# Side-chain changes in a minibinder for a bacterial YCII-related domain-containing protein

Target sequence: MHYVIYAYDHANALDRRMAARPAHIDYVGQLKAAGKFLLGGALLDPAGNMIGSMLILNLETEDELTTYLHTDPYIVQGVWDTIDIKPFRQANV

Starting binder, 89 residues: SEILRELEEVARRMLRERKGDALAVRLLLRIVRKAREAEGDDDERRRPILRGLAALIRIVISNYPEPDEIRRRLERALRRVEREIEALR

In silico complex, binder last:
Amino acid sequence: MHYVIYAYDHANALDRRMAARPAHIDYVGQLKAAGKFLLGGALLDPAGNMIGSMLILNLETEDELTTYLHTDPYIVQGVWDTIDIKPFRQANV
Amino acid sequence: SEILRELEEVARRMLRERKGDALAVRLLLRIVRKAREAEGDDDERRRPILRGLAALIRIVISNYPEPDEIRRRLERALRRVEREIEALR
Repeated sequence: MHYVIYAYDHANALDRRMAARPAHIDYVGQLKAAGKFLLGGALLDPAGNMIGSMLILNLETEDELTTYLHTDPYIVQGVWDTIDIKPFRQANV
Repeated sequence: SEILRELEEVARRMLRERKGDALAVRLLLRIVRKAREAEGDDDERRRPILRGLAALIRIVISNYPEPDEIRRRLERALRRVEREIEALR
């Protein structure tokens, strides 16, 4: 199952995001190597500053999604404030 | 613990009454189970699970704008979880 994760940072979280980013990139790299990450990156404001994230994950079970939600450094180090998660189906184009 | 029992009761009620985002509520139940399994573990093991629990409570709240008893129970549980995270040192 694919899941879209759409998240915005806490106000004034940029320093915390930058501190957590190396661990986040490493974790997402592990997911990618396991075939569990399709696409992701930073959401930007009009000035080009990072204010959030979007990811598409490929996970087989809700247990795997639960594991993600207590593992991602942007979650466990308090970077993201609001998080929305939806099942996602890629269009056949 | 009392916090985890409260969260399980509220989440199961939300599923029965079809309130909130069902995926988020199911994930909340799953992480409550993880938090129960981690009771007695050291702070390093428990901290990420409790932070994930707090994040999931926020997700459930953000998808449930009704200012009712369910919302108040979720908000109270979130504050208790946040205090428990701060107590881990």

The site spanned a helical face of the target, from Glu62 to Val76, and neighbouring strands bearing Tyr3 and Asp81 to Pro87. The binder approached it mainly through helices 2 and 3. All structures and binding effects described here were computed rather than measured, and may be mistaken. Each trial altered the binder and was compared with the current lead, initially the starting design.

## Trial 1: p.Arg30His and p.Ile49Leu

Arg30, in helix 2, formed salt bridges with target Glu62 and Asp63 and lay against Thr66; Ile49, in helix 3, touched target His70. The variant was far inferior by the score. Leu49 still met His70, but His30 retained only Thr66, and binder Lys34 took up Asp63. Lost charge pairing or the altered branching at position 49 could have been responsible.

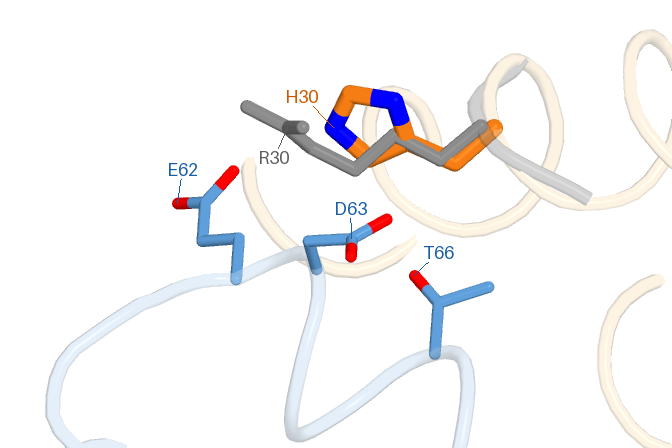
The p.Arg30His change beside target Glu62, Asp63 and Thr66, with the old side chain gray, the new one orange and target residues blue. Only one of the repeated predictions is pictured each time, with dashes for its possible hydrogen bonds; the discussion ignores those that don't recur across predictions.

## Trial 2: p.Leu23Asp and p.Leu27Ala

In helix 2, Leu23 rested on target Tyr3, Glu62 and Pro87, and Leu27 on Glu62 and Leu65. By the score, this pair was far inferior. No reliable binding arrangement emerged. Placing a carboxylate near Glu62 while removing nonpolar bulk probably undermined the helix's fit.

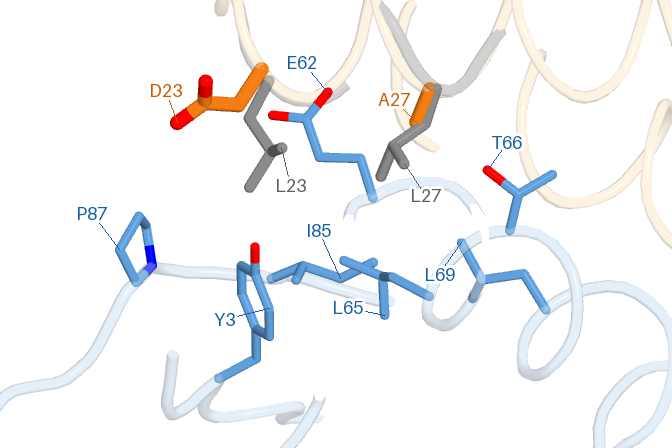
The p.Leu23Asp and p.Leu27Ala changes, overlaid on the earlier pose, near target Tyr3, Glu62, Leu65 and Pro87.

## Trial 3: p.Gly52Leu and p.Ile59Val

Gly52, in helix 3, only grazed target Leu69, His70 and Ile75, while Ile59 sat on the strand residue Ile83. The result was far inferior by the score. Leu52 reached Leu69 and Ile75, and Val59 met Ile83 and Asp84, but binder Ile31, Ile49 and Arg51 each lost an interaction. The leucine may have wedged the helices away from the target.

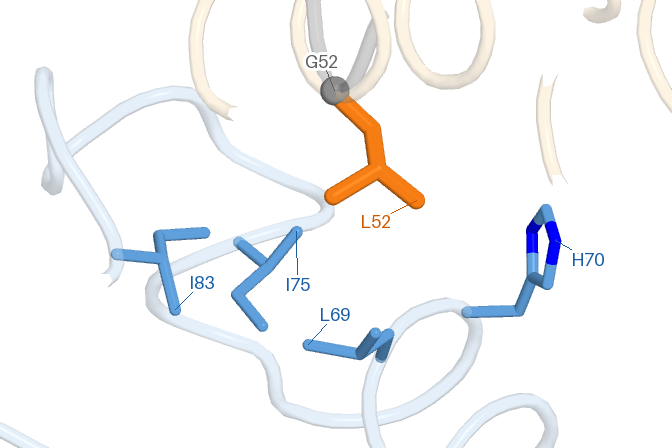
The p.Gly52Leu change near target Leu69, His70 and Ile75, with the old binder overlaid on the new pose.

## Trial 4: p.Ile31Thr and p.Arg51Val

Ile31, in helix 2, covered target Thr66 and His70. Arg51, in helix 3, lay against target Val76 and hydrogen-bonded to its backbone. The score placed this variant far below the current lead. Thr31 hydrogen-bonded to His70 and Val51 touched Ile75 and Val76, yet binder Arg30, Pro48 and Ile49 all lost packing. The new polar bond apparently could not offset a looser fit.

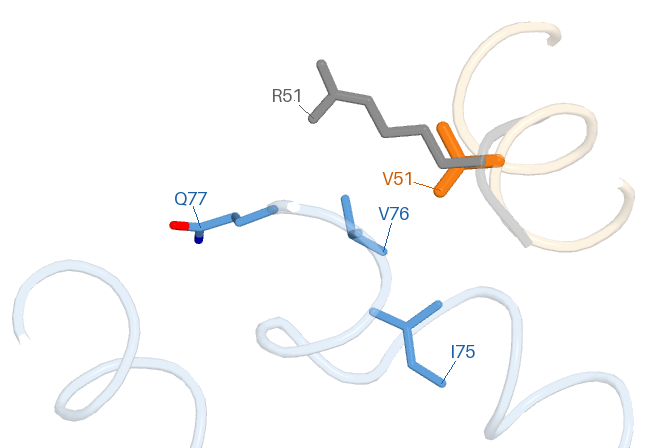
The p.Arg51Val change beside target Ile75, Val76 and Gln77.

## Trial 5: p.Leu27Gln and p.Gly52Gln

Leu27 adjoined target Glu62 and Leu65, and Gly52 skimmed Leu69, His70 and Ile75. The double glutamine variant proved far inferior by the score. Its position on the target was uncertain, perhaps because amides suit these largely nonpolar surroundings poorly and position 52 offers little room.

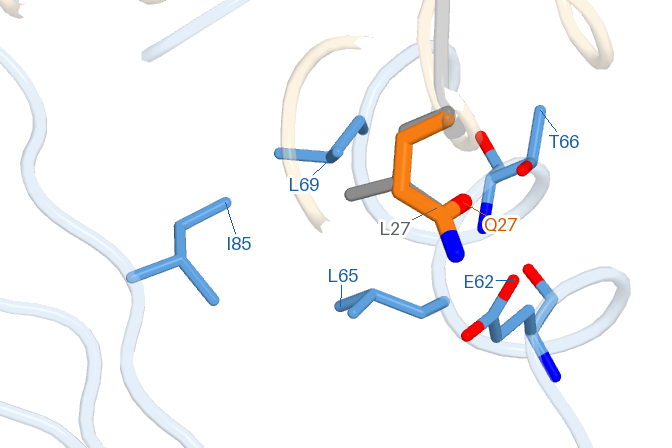
The p.Leu27Gln change, overlaid on the earlier pose, near target Glu62, Leu65 and Leu69.

## Trial 6: p.Arg51Ile and p.Ile59Val

Arg51 supplied the hydrogen bond to the backbone of target Val76, and Ile59 contacted Ile83. Together the changes were inferior by the score. Ile51 lay on Ile75 and Val76 without that bond, and Val59 stayed on Ile83. Shortening residue 59 may have weakened its hold on the strand, although the changes were not separated.

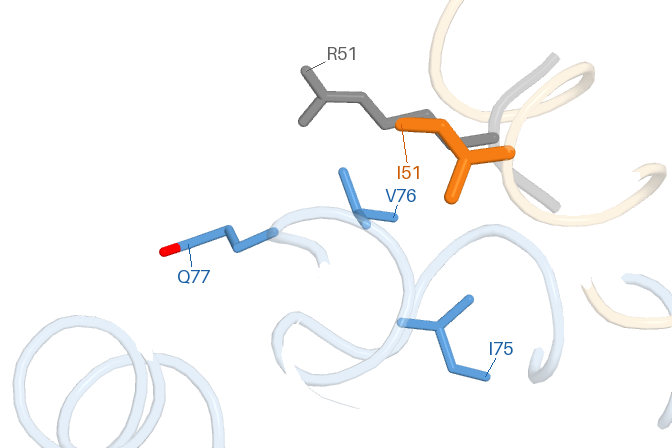
The p.Arg51Ile change beside target Ile75, Val76 and Gln77.

## Trial 7: p.Leu27Lys and p.Arg30Glu

Leu27 touched target Glu62 and Leu65, next to the salt bridges from Arg30 to Glu62 and Asp63. The outcome was far inferior by the score, and no dependable complex was predicted. Glu30 would be expected to repel the acidic pair, while Lys27 would bring charge against a leucine.

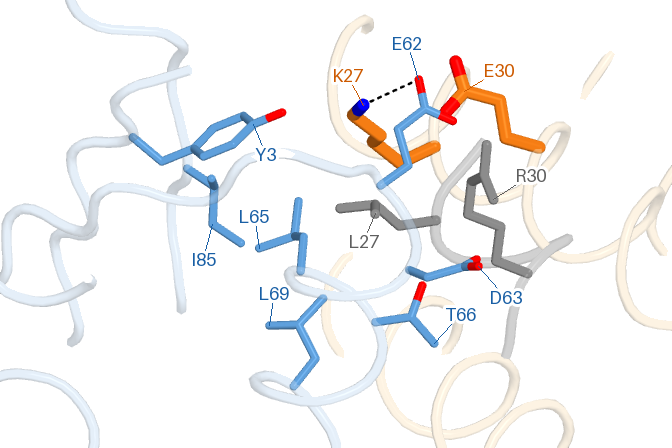
The p.Leu27Lys and p.Arg30Glu changes near target Glu62, Asp63 and Leu65.

## Trial 8: p.Ala55Leu and p.Leu56Val

Midway along helix 3, Ala55 scarcely reached target Ile75, while Leu56 rested on Leu69. This variant was superior by the score and became the current lead, carrying both changes forward. Leu55 spanned Ile75, Thr82 and Ile83. Val56 largely withdrew from Leu69, which binder Leu27 now contacted. Leucine plausibly filled a nonpolar space between the target's helix and strand that alanine had left empty.

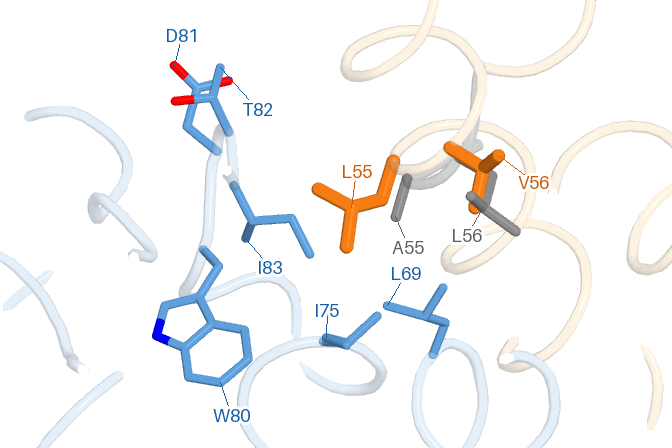
The p.Ala55Leu and p.Leu56Val changes near target Leu69, Ile75, Thr82 and Ile83.

## Trial 9: p.Arg30His and p.Arg51Gln

Arg30 still paired with target Glu62 and Asp63, whereas Arg51 now merely leaned on Val76. The score was essentially unchanged, and the current lead was retained. His30 hydrogen-bonded to Glu62 and touched Thr66, Gln51 kept Val76, and binder Leu23 lost Tyr3. The salt bridges thus seemed replaceable here, which cast suspicion on Leu49 in trial 1, although the background differed.

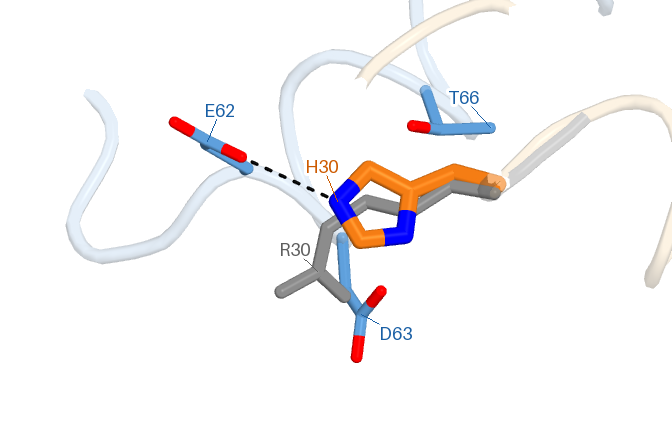
The p.Arg30His change beside target Glu62, Asp63 and Thr66.

## Trial 10: p.Arg51Tyr and p.Gly52Asp

Arg51 lay on target Val76, and Gly52 sat just within reach of Leu69, His70 and Ile75. By the score, the variant was far inferior. It could not be placed with confidence. Aspartate probably introduced both bulk and unpaired charge into a narrow space; the tyrosine's part remained unknown.

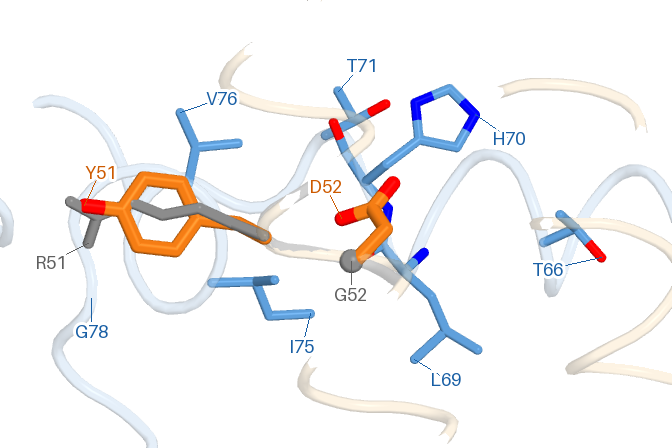
The p.Arg51Tyr and p.Gly52Asp changes, overlaid on the earlier pose, near target Leu69, His70, Ile75 and Val76.

## Trial 11: p.Gly52Met and p.Arg58Ile

Gly52 faced target Leu69, His70 and Ile75, and Arg58, further along helix 3, formed a salt bridge with Asp81. This combination was also far inferior by the score, with no trustworthy binding geometry. Even flexible methionine may have been too large, and isoleucine could not pair with Asp81.

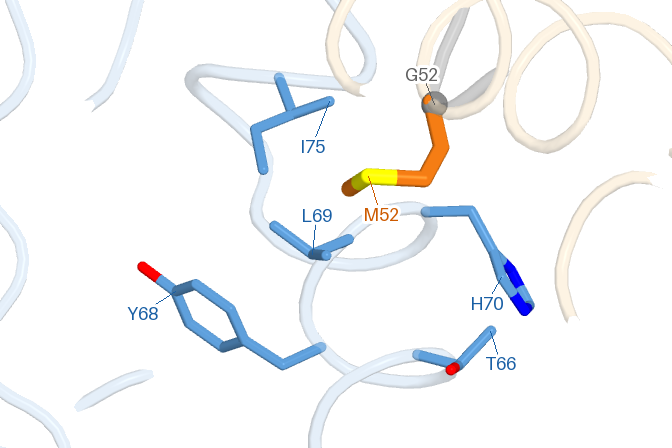
The p.Gly52Met change, overlaid on the earlier pose, near target Leu69, His70 and Ile75.

## Trial 12: p.Arg51Val and p.Ile59Met

Arg51 contacted only target Val76, and Ile59 only Ile83. The pair was superior by the score, and both changes passed into the new current lead. Val51 covered Ile75 and Val76, while Met59 extended along Ile83, Asp84 and Ile85. Binder Leu23 gained Ile85, and binder Asn63 hydrogen-bonded to Asp84. Methionine's reach probably improved the fit along the strand. Valine's success here suggested that Thr31 had been the liability in trial 4, though neither inference was tested alone.

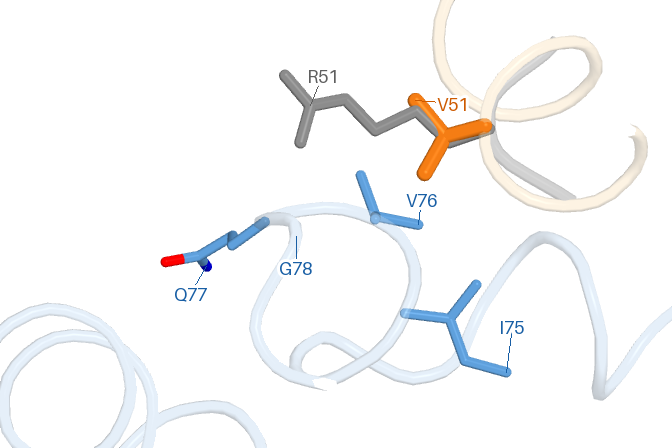
The p.Arg51Val change beside target Ile75, Val76, Gln77 and Gly78.

## Trial 13: p.Asp21Glu and p.Arg26Tyr

Asp21, in a loop, formed a salt bridge with target Lys86, and Arg26, in helix 2, formed one with Glu62. The variant was inferior by the score. Glu21 hardly met Ile85 or Lys86, and Tyr26 lay on Glu62 without pairing with its charge. Binder Leu23 and Arg30 also lost Glu62. Three salt bridges had disappeared, a likely cause of the decline.

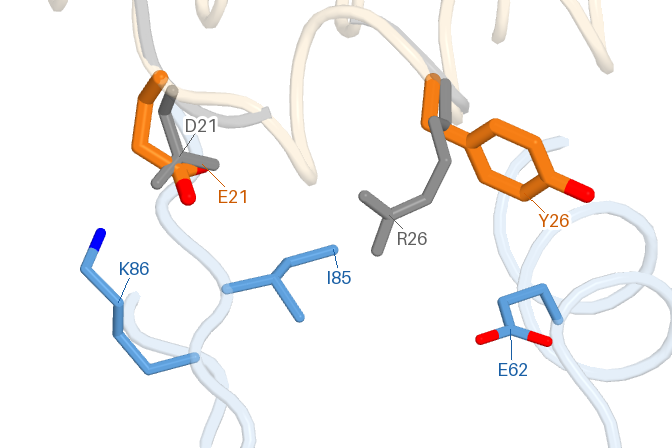
The p.Asp21Glu and p.Arg26Tyr changes near target Glu62, Ile85 and Lys86.

## Trial 14: p.Leu55Ser and p.Met59Ala

Leu55 now nestled among target Ile75, Trp80, Thr82 and Ile83, and Met59 ran along Ile83 to Ile85. The score showed the smaller pair to be inferior. Ser55 and Ala59 made only glancing contacts. A new salt bridge from binder Arg33 to target Asp63 apparently could not compensate for the lost nonpolar packing.

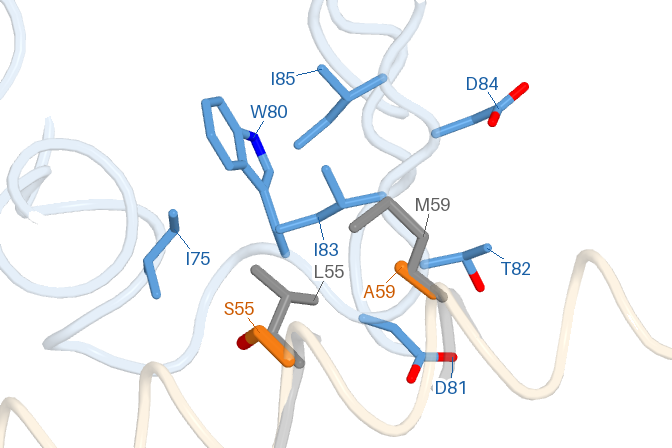
The p.Leu55Ser and p.Met59Ala changes near target Ile75, Trp80 and Thr82 to Ile85.

## Trial 15: p.Leu27Ala and p.Leu55Ala

Leu27 covered target Leu65 and Leu69, while Leu55 occupied the space bounded by Ile75, Trp80, Thr82 and Ile83. This variant was far inferior by the score. Ala27 made little contact and Ala55 kept only Ile83. The binder shifted, separating its Asp21 from Lys86 and its Leu23 from Tyr3 and Ile85. The two leucines probably helped hold both helices in place.

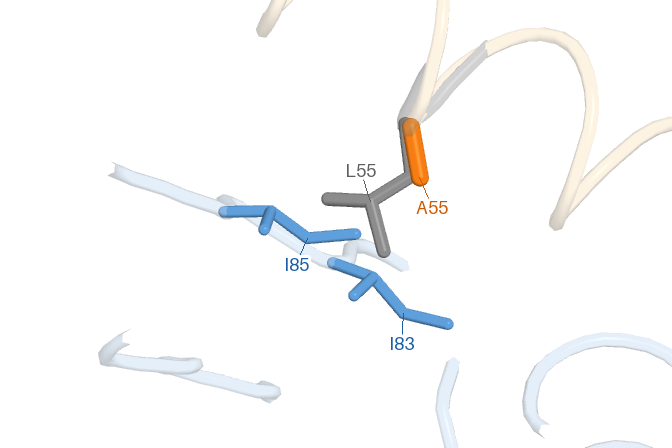
The p.Leu55Ala change near target Ile83 and Ile85, with the old binder overlaid on the new pose.

## Trial 16: p.Pro48Gln and p.Gly52Val

In helix 3, Pro48 rested on target Val76, and Gly52 brushed Leu69 and Ile75. The changes were inferior by the score. Gln48 kept Val76, and Val52 pressed on Leu69, His70 and Ile75, but binder Arg30 and Ile31 lost Thr66 and Ile49 lost His70. As in trial 3, bulk at position 52 seemed to displace neighbouring contacts.

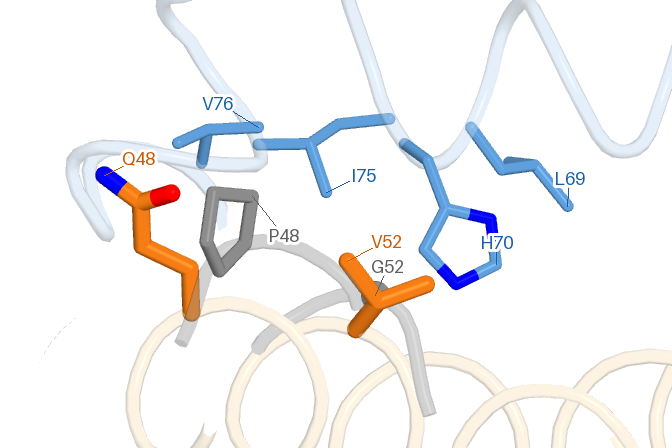
The p.Gly52Val and p.Pro48Gln changes near target Leu69, His70, Ile75 and Val76.

## The final design and the demands of the site

The best design came from trial 12 and carried p.Arg51Val, p.Ala55Leu, p.Leu56Val and p.Ile59Met. It was far superior to the starting design by the score, and its interface was predicted with confidence.

Final sequence: SEILRELEEVARRMLRERKGDALAVRLLLRIVRKAREAEGDDDERRRPILVGLALVIRMVISNYPEPDEIRRRLERALRRVEREIEALR

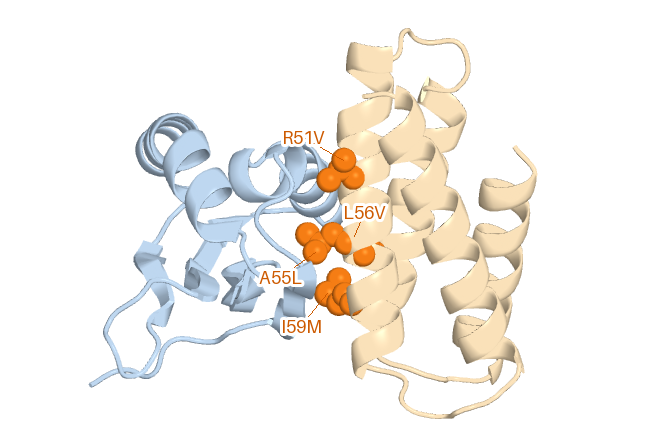
The final complex, with the target pale blue, the binder pale orange and side chains differing from the start as orange spheres.

Because changes came in pairs, individual preferences remain inferences. The predictions favor a broad nonpolar centre. In helix 2, binder Leu23 covers target Tyr3, Ile85 and Pro87, Leu27 covers Leu65 and Leu69, and Ile31 covers Thr66 and His70. In helix 3, the predictions favor leucine at 55 between target Ile75, Trp80 and Ile83, alongside a smaller valine at 56, and a long methionine at 59 along the strand. Binder Pro48 and Ile49 meet Val76 and His70, while position 51 accepts valine or a polar residue.

Around this centre, the predictions favor complementary charges: binder Asp21 for target Lys86, Arg26 and Arg30 for Glu62 and Asp63, and Arg58 for Asp81, although histidine can serve at 30. They disfavor small or polar residues at 23, 27, 31 and 55, shorter side chains at 59, acids facing Glu62, and larger residues in place of Gly52, where every replacement tried belonged to an inferior design.